Side-chain swaps in a minibinder against a Clp R domain-containing protein

The target is a Clp R domain-containing protein from Bacteroidota.

Target sequence: MSTLTLNESMKTAVEIAQSLAKEYYNEYFYPAHLLRALLHKDVGLRSYLEVIGKDVGYFMEWAEVRMEECPKAAKTKETITGDEKVKLVFEEADNIRIKLGLDLVSPICVIAALSKPGVAFSSEQLKSLPLKEKEVLEENSNIR

Starting binder sequence: MTEEERLVLKLLRSVGRFMKEQGFTDEEILDFAREALEEIRAKGRPLSKKELRRIFFDVLDRFLDKKEQ

Predicted structure:
């Protein structure tokens, strides 16, 4: 994983996820923080999600609930690292990067990884999140 | 309009849209809205955004579970 390279938008998303985890008093940042961070305007994924017919506001509210469910820390550290599940998300995002023929892991790779049952979220949790990997990947060439 | 009222309206719209996409009828979506609003009112005090979201998604989960039966 030390060889995994993120594009600039995804680096921004990681920084935002770390800030969110600090705000929520979490010991690590979790996949929920990544999802919420991906929806930040500075990451640039919102318009893509809107093009594929997704309600970004709903996704934000869904992610907020998941972040509140994440373990709280007794102490908040200055530097917050990713949880074990975040590692799994990035491993799957890298597989998706390869499938798409990309040089760098992008927000599209990561949100596609987050949508897959058993990577970050259970099938039960994903029942209320209307996002499937195929929807993300089949429409990525339609970005305006 | 208060921040509580603004978030309640956003959640009603967003969750309602999701429920329609999942094949819930308008009557079922109205039942969802009534149940969520009743739980909010039962608290008897202004609620935080965290508390409001918890109520909406807990009620939604119950409706999703029933639909699978």
């Amino acid at each position: 994983m030390s060889t995994l390279t993120l594009n600039e938008s995804m680096k921004t998303a990681v920084e935002i996820a770390q800030s969110l985890a600090k705000e929520y008093y979490n010991e690590y940042f979790y996949p929920a923080h990544l999802l919420r961070a991906l929806l930040h305007k500075d990451v640039g994924l919102r318009s893509y999600l809107e093009v594929i017919g997704k309600d970004v506001g709903y996704f934000m509210e869904w992610a907020e609930v998941r972040m509140e469910e994440c373990p709280k820390a007794a102490k908040t550290k200055e530097t917050i690292t990713g949880d074990e599940k975040v590692k799994l998300v990035f491993e799957e995002a890298d597989n998706i990067r390869i499938k798409l023929g990309l040089d760098l892991v992008s927000p599209i790779c990561v949100i596609a990884a987050l949508s897959k049952p058993g990577v970050a979220f259970s099938s039960e949790q994903l029942k209320s999140l209307p996002l499937k990997e195929k929807e993300v990947l089949e429409e990525n060439s339609n970005i305006r | 309009m208060t921040e509580e009222e603004r978030l309640v309206l956003k959640l009603l719209r967003s969750v309602g849209r999701f429920m329609k996409e999942q094949g819930f009828t308008d009557e079922e979506i109205l039942d969802f809205a009534r149940e969520a609003l009743e739980e909010i009112r039962a608290k008897g005090r202004p609620l935080s955004k965290k508390e409001l979201r918890r109520i909406f998604f807990d009620v939604l989960d119950r409706f999703l579970d029933k639909k699978e039966q």

Every structure and every effect described here is a computed prediction, not a measurement.

Swapping F18Y and R54K into the starting design is predicted to leave it a much weaker binder. The binder's F18, on helix 1, rests against target Y58, S128 and P130. Tyrosine keeps these contacts and adds a hydrogen bond to the backbone of target K127. On helix 3, binder R54 only grazes target E68, and lysine makes similarly faint contact with V65 and E69. The contacts do not explain so large a loss, and the starting design stays.

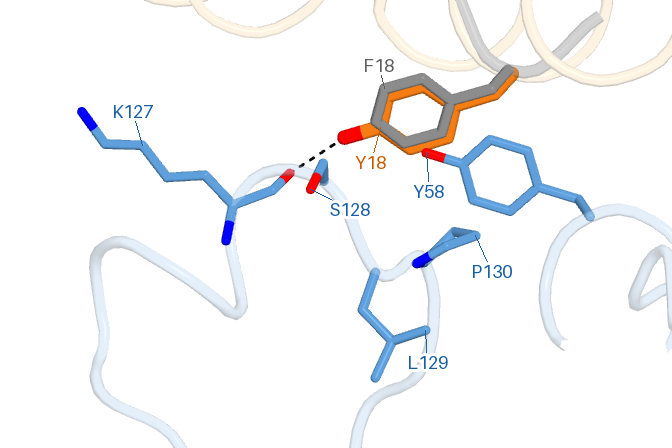
F18Y beside target Y58, K127, S128 and P130, with the old side chain in gray, the new one in orange and target residues in blue. Each close-up shows one of several predicted models, with close polar atoms joined by dashes; the text counts only contacts that most of the models share.

For L7M, L11K and R17V, all on helix 1, the predicted verdict on binding is strongly unfavorable. Originally, binder L11 lies against target E61, L7 brushes the same residue, and R17 brushes target D55. The variant has no reliable placement on the target, so its contacts cannot be read. Lysine might seem a natural partner for E61, but the leucine it replaces may supply a nonpolar surface that matters more.

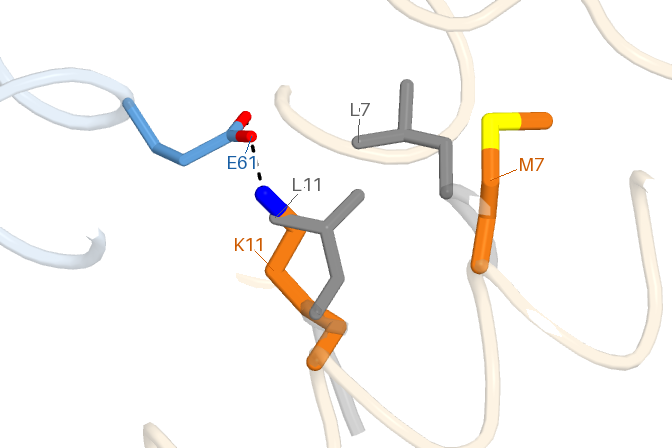
L11K and L7M near target E61.

The variant with L11I and R53M is computed to be severely detrimental. Binder R53, on helix 3, forms salt bridges with target E61 and E64 and also leans on V65. Methionine is long but uncharged and cannot make those bridges, while isoleucine branches closer to the backbone than the leucine that met E61. Either change could be why no dependable binding position emerges.

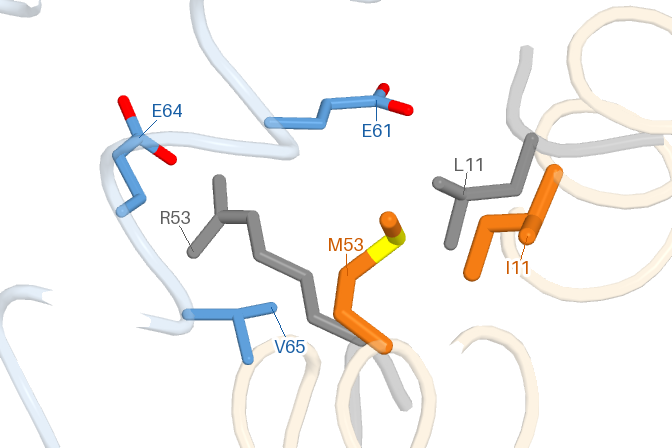
R53M and L11I near target E61, E64 and V65.

Introducing L7R, R54A and F57L is expected to weaken binding greatly. Binder L7 and R54 had only marginal contacts, with target E61 and E68 respectively, whereas F57 on helix 3 nestles among target Y58, E61, W62 and V65. The variant cannot be positioned with confidence. Losing a broad ring beside the target's aromatic residues is a plausible cause, though the other swaps may contribute.

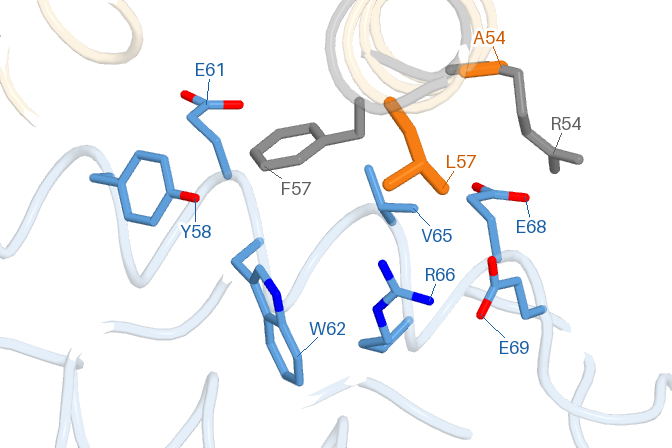
F57L and R54A, with the variant laid onto the earlier design's pose, near target Y58, W62, V65 and E68.

With F18Y and D65T, the binding forecast is again very unfavorable. Binder D65, on helix 3, sits near target E124, so threonine should remove a repulsion between like charges. Even so, the binder's position becomes uncertain. Both variants carrying F18Y have fared badly, which suggests that a hydroxyl is unwelcome beside target Y58 and P130, although neither tests it alone.

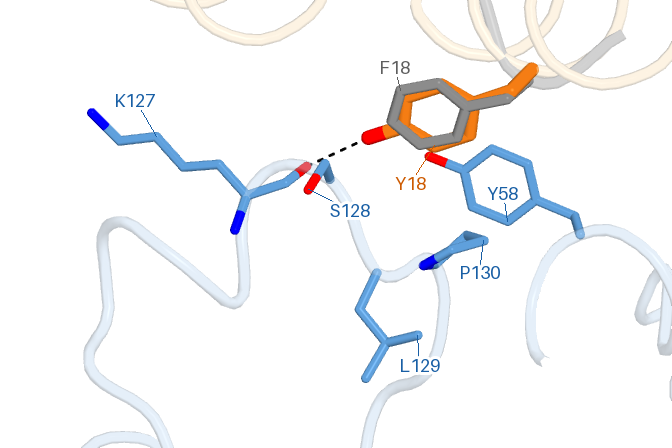
F18Y near target Y58, S128 and P130.

The L7F and K10R variant is predicted to be beneficial. On helix 1, binder L7 scarcely reached target E61, but the larger phenylalanine settles against it. Neither lysine nor arginine at position 10 holds a steady target contact. Elsewhere, binder S14 and V15 lose their packing against target Y58, and R53 loses its packing against E61 while keeping the salt bridge. The ring's added surface may account for the gain, but the swaps are not separated. Both are carried forward in the best design so far.

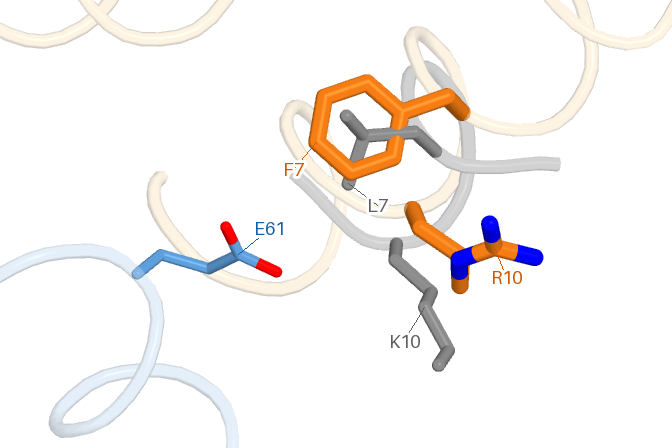
L7F and K10R near target E61.

Adding E27Q, E28Q and K50H is predicted to give a weaker binder than the best design so far. Binder positions 27 and 28, on helix 2, have no lasting target contact before or after. On helix 3, K50 forms a salt bridge with target E68. Histidine lies against target E68 and E69 without that bridge, and binder R54 gains contact with target V65. Since histidine is mostly uncharged at neutral pH, the loss may mean that this acidic patch prefers a full positive charge.

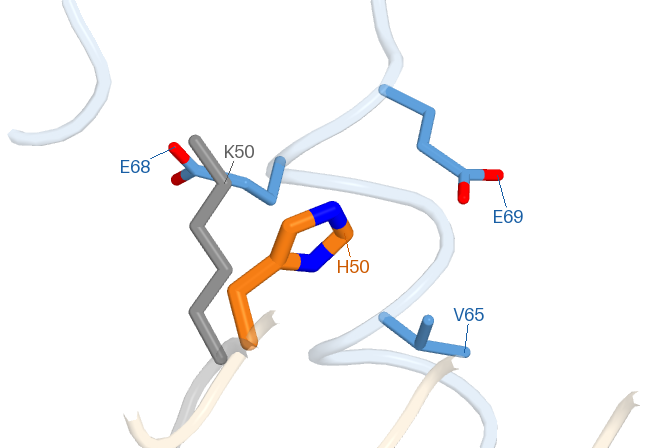
K50H near target V65, E68 and E69.

For F18R, R53I and E68P, the computed verdict is heavily unfavorable. Arginine brings a charge to the binder position that faces target Y58 and P130. Isoleucine cannot reproduce the bridge from binder R53 to target E61. Proline removes the bridge from binder E68 to target K127 and may disturb the end of helix 3. No trustworthy arrangement of the complex remains, and the blame cannot be divided.

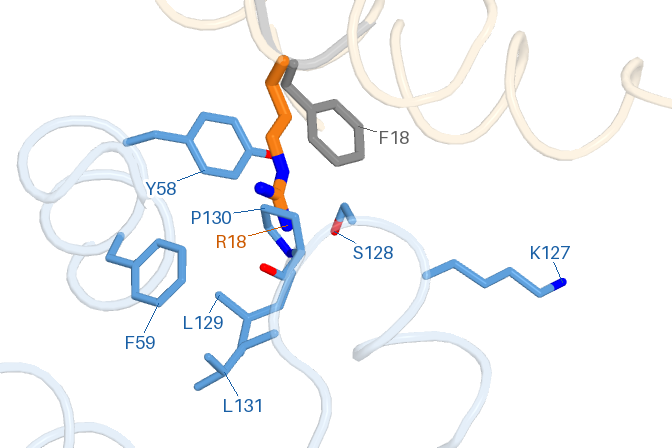
F18R, with the variant laid onto the earlier design's pose, near target Y58, K127, S128 and P130.

The variant carrying L64Y and D65G, both on helix 3, is modelled as highly detrimental. In the best design so far, binder L64 lies against target K127 and S128, and D65 now forms a salt bridge with K127. Tyrosine still meets K127 and hydrogen-bonds to its backbone but gives up S128, while glycine makes no stable contact. The new hydrogen bond seems a poor trade for these losses, and glycine may also loosen the helix.

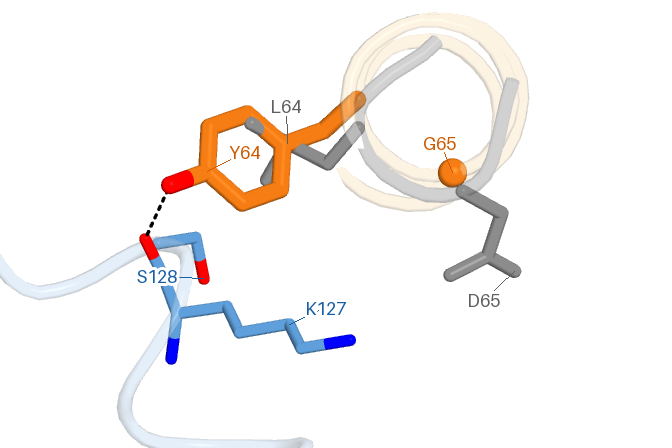
L64Y and D65G near target K127 and S128.

Swapping in F18M and L64K is expected to leave a far weaker binder. Both binder residues originally touch target S128, with F18 also covering Y58 and P130, and L64 meeting K127. The variant finds no well-defined position. Methionine lacks the flat, rigid face of phenylalanine, and lysine would place a positive charge near target K127, so both changes could undermine this shared patch.

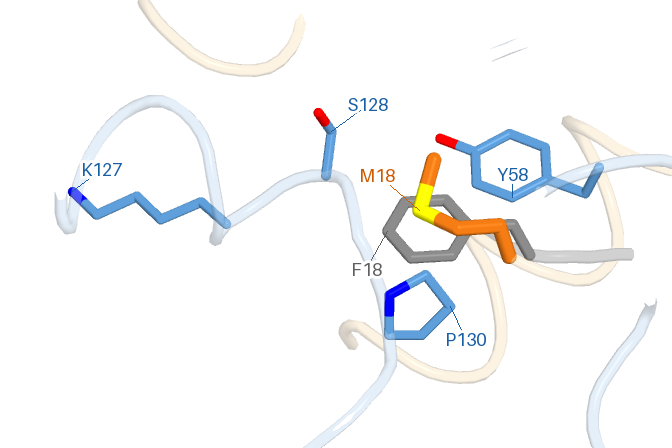
F18M near target Y58, K127, S128 and P130.

With L11H, R53K and R54M, the predicted verdict is sharply unfavorable. In the best design so far, binder L11 and R53 both engage target E61, and R54 forms a salt bridge with target E69. Histidine makes position 11 more polar, methionine removes the charge at 54, and lysine keeps the charge at 53 but has less reach and fewer hydrogen-bond donors than arginine. The complex is too uncertain to show which matters most.

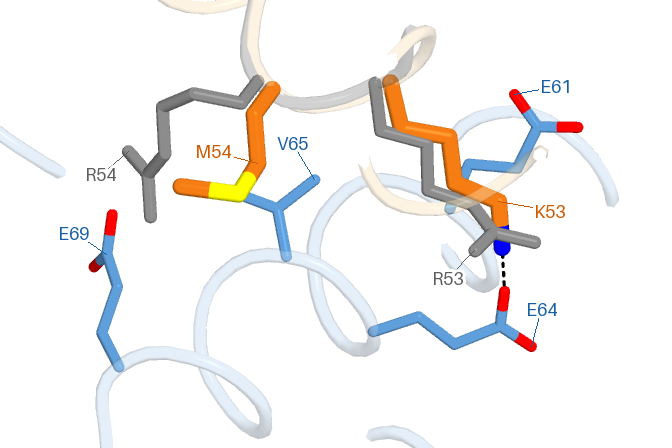
R53K and R54M near target E61, E64, V65 and E69.

The R53Y and D61Q variant is computed to be very detrimental, and it has no credible docking position. Binder D61, on helix 3, only skimmed target S128, whereas R53 bridged to target E61 and lay along E64 and V65. Replacing that flexible cation with a neutral ring is the likelier cause, though it is not isolated.

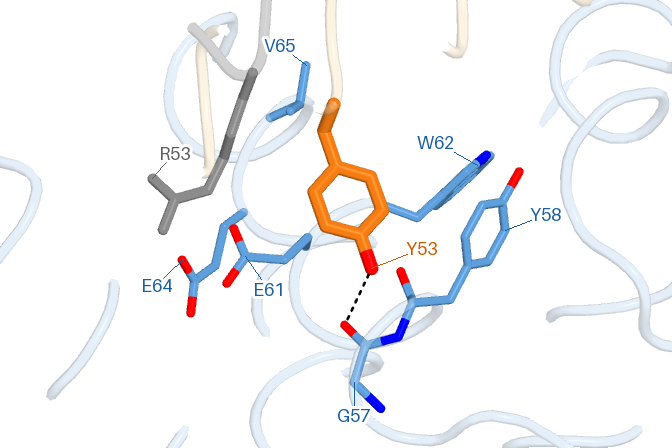
R53Y near target Y58, E61, E64 and V65.

Swapping in R13G, S14I and S48E is predicted to make a stronger binder. On helix 1, binder S14 made only glancing contact with target D55, G57 and Y58, while isoleucine fits against Y58 and E61. Binder R10 also gains a salt bridge with target E61. Position 13 on helix 1 and position 48 in a loop have no steady target contact in either form. The larger nonpolar side chain and the new bridge offer a reasonable explanation, without proving any single swap responsible. All three are carried forward in the new best design so far.

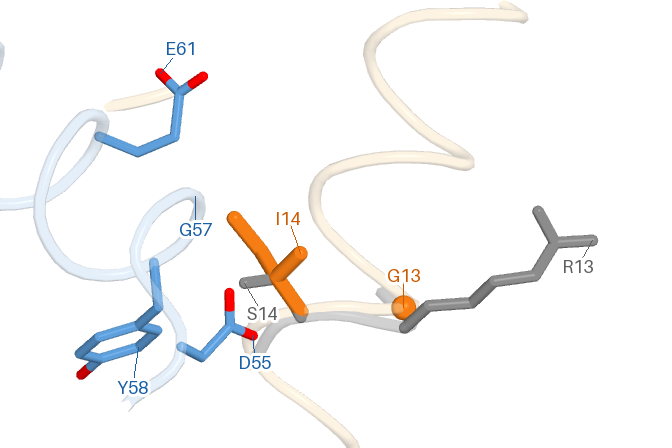
S14I and R13G near target D55, G57, Y58 and E61.

For F18M, R53T and F57M, the expected effect on binding is deeply unfavorable. These swaps remove both binder rings that flank target Y58 and shorten the side chain that bridged to target E61. The variant cannot be placed reliably, which suggests that the recently added contacts cannot make up for these combined losses.

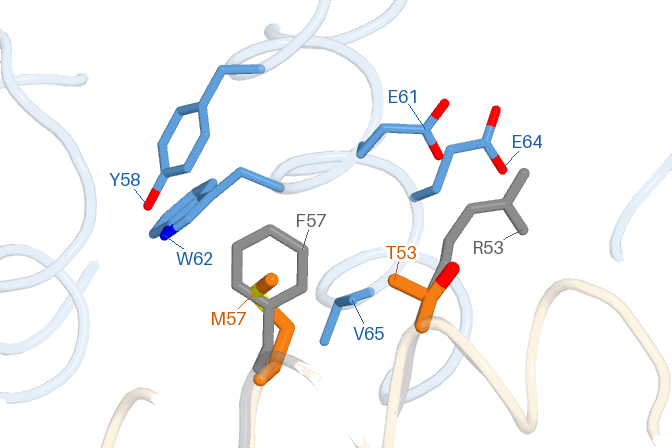
F57M and R53T, with the variant laid onto the earlier design's pose, near target Y58, E61, W62, E64 and V65.

The variant with F18M and R53Y is predicted to be strongly detrimental. Binder M18 retains target S128 and P130 but loses Y58. Binder Y53 leaves target E64 and V65 and forms no salt bridge. It instead lies against G57, Y58 and E61, hydrogen-bonding to D55 and the backbone of Y58.

The rest of the interface shifts as well. Binder F7 and L11 lose target E61, R10 moves its bridge from E61 to D55, I14 meets D55, and Q22 hydrogen-bonds to the backbone of target K127. The new contacts appear to belong to a displaced, poorer fit.

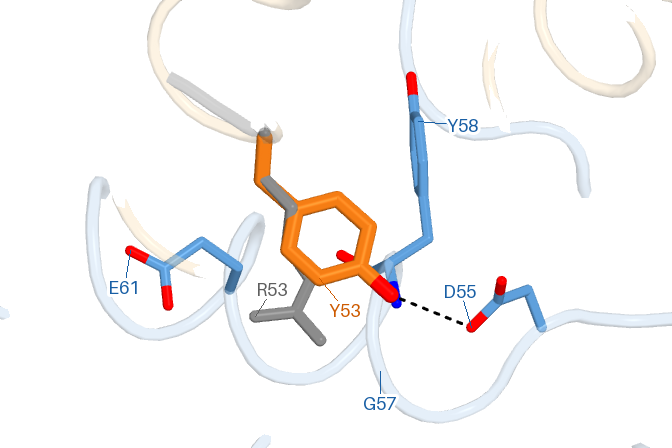
R53Y, with the old binder laid onto the new pose, near target D55, G57, Y58 and E61.

Introducing F57Y and D61V is expected to produce a much weaker binder. Binder F57 was set among target Y58, E61, W62 and V65, and D61 just reached target S128. No convincing bound position survives. The added hydroxyl may crowd a snug site, or valine, which suits helices poorly, may be at fault.

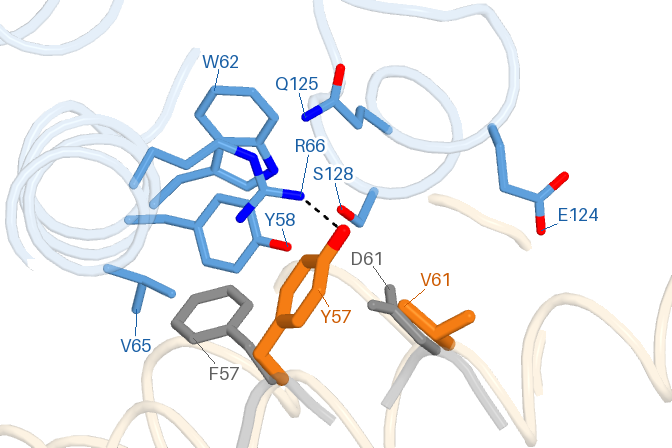
F57Y and D61V near target Y58, W62, V65 and S128.

With F7M and F18I, the predicted verdict is unfavorable. Binder M7 only brushes target E61, where the ring made firm contact. Binder I18 keeps target Y58 but no longer reaches S128 or P130. Both replacements remain nonpolar, so size and shape are the likely issue, and neither is kept.

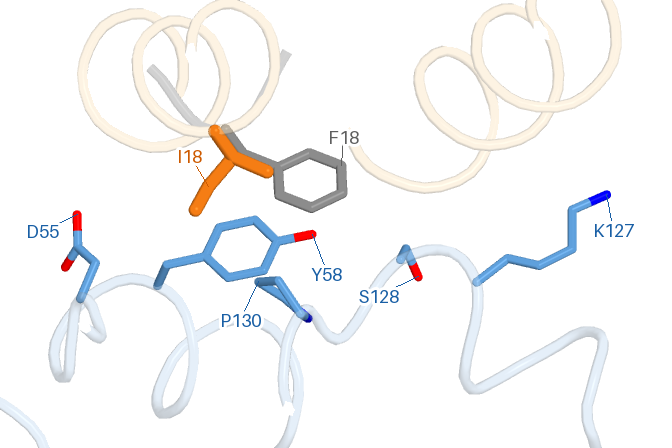
F18I near target Y58, S128 and P130.

The best design overall carries L7F, K10R, R13G, S14I and S48E. It is predicted to bind far better than the starting design, with a confidently modelled interface.

Final binder sequence: MTEEERFVLRLLGIVGRFMKEQGFTDEEILDFAREALEEIRAKGRPLEKKELRRIFFDVLDRFLDKKEQ

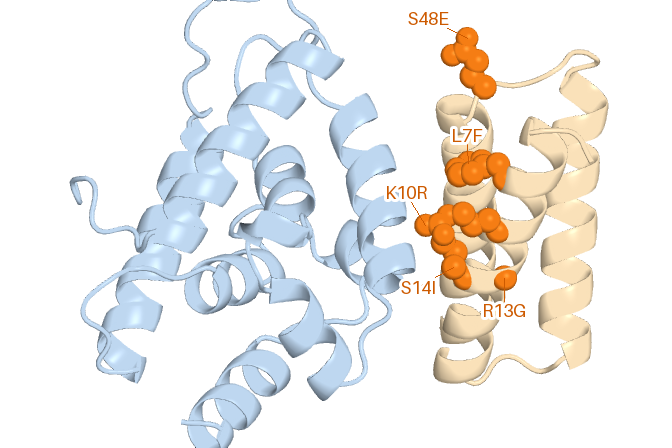
The whole final complex, with the target in pale blue, the binder in pale orange and the side chains that differ from the start as orange spheres.

Because every variant combines swaps, the preferences at individual positions are inferences. The predictions favor a nonpolar center, with binder F18 spanning target Y58, S128 and P130, and F57 set among Y58, E61, W62 and V65. They also favor bulky nonpolar side chains along helix 1, where F7, L11 and I14 cover target E61 and I14 also meets Y58.

Around this center, the predictions favor complementary charges. Binder R10 and R53 pair with target E61, R54 pairs with E69, and K50 lies beside E68. Near the end of helix 3, the binder's acidic D65 and E68 pair with target K127, while L64 rests against K127 and S128.

The predictions weigh against replacing binder F18, F57 or R53, even with similar residues, and against making L11 polar, removing the charges that face the target, or putting glycine or proline near the end of helix 3. New hydrogen bonds do not rescue the variants that gain them. The predicted gains come with larger nonpolar side chains where helix 1 only just reached the target, while the central residues stay unchanged.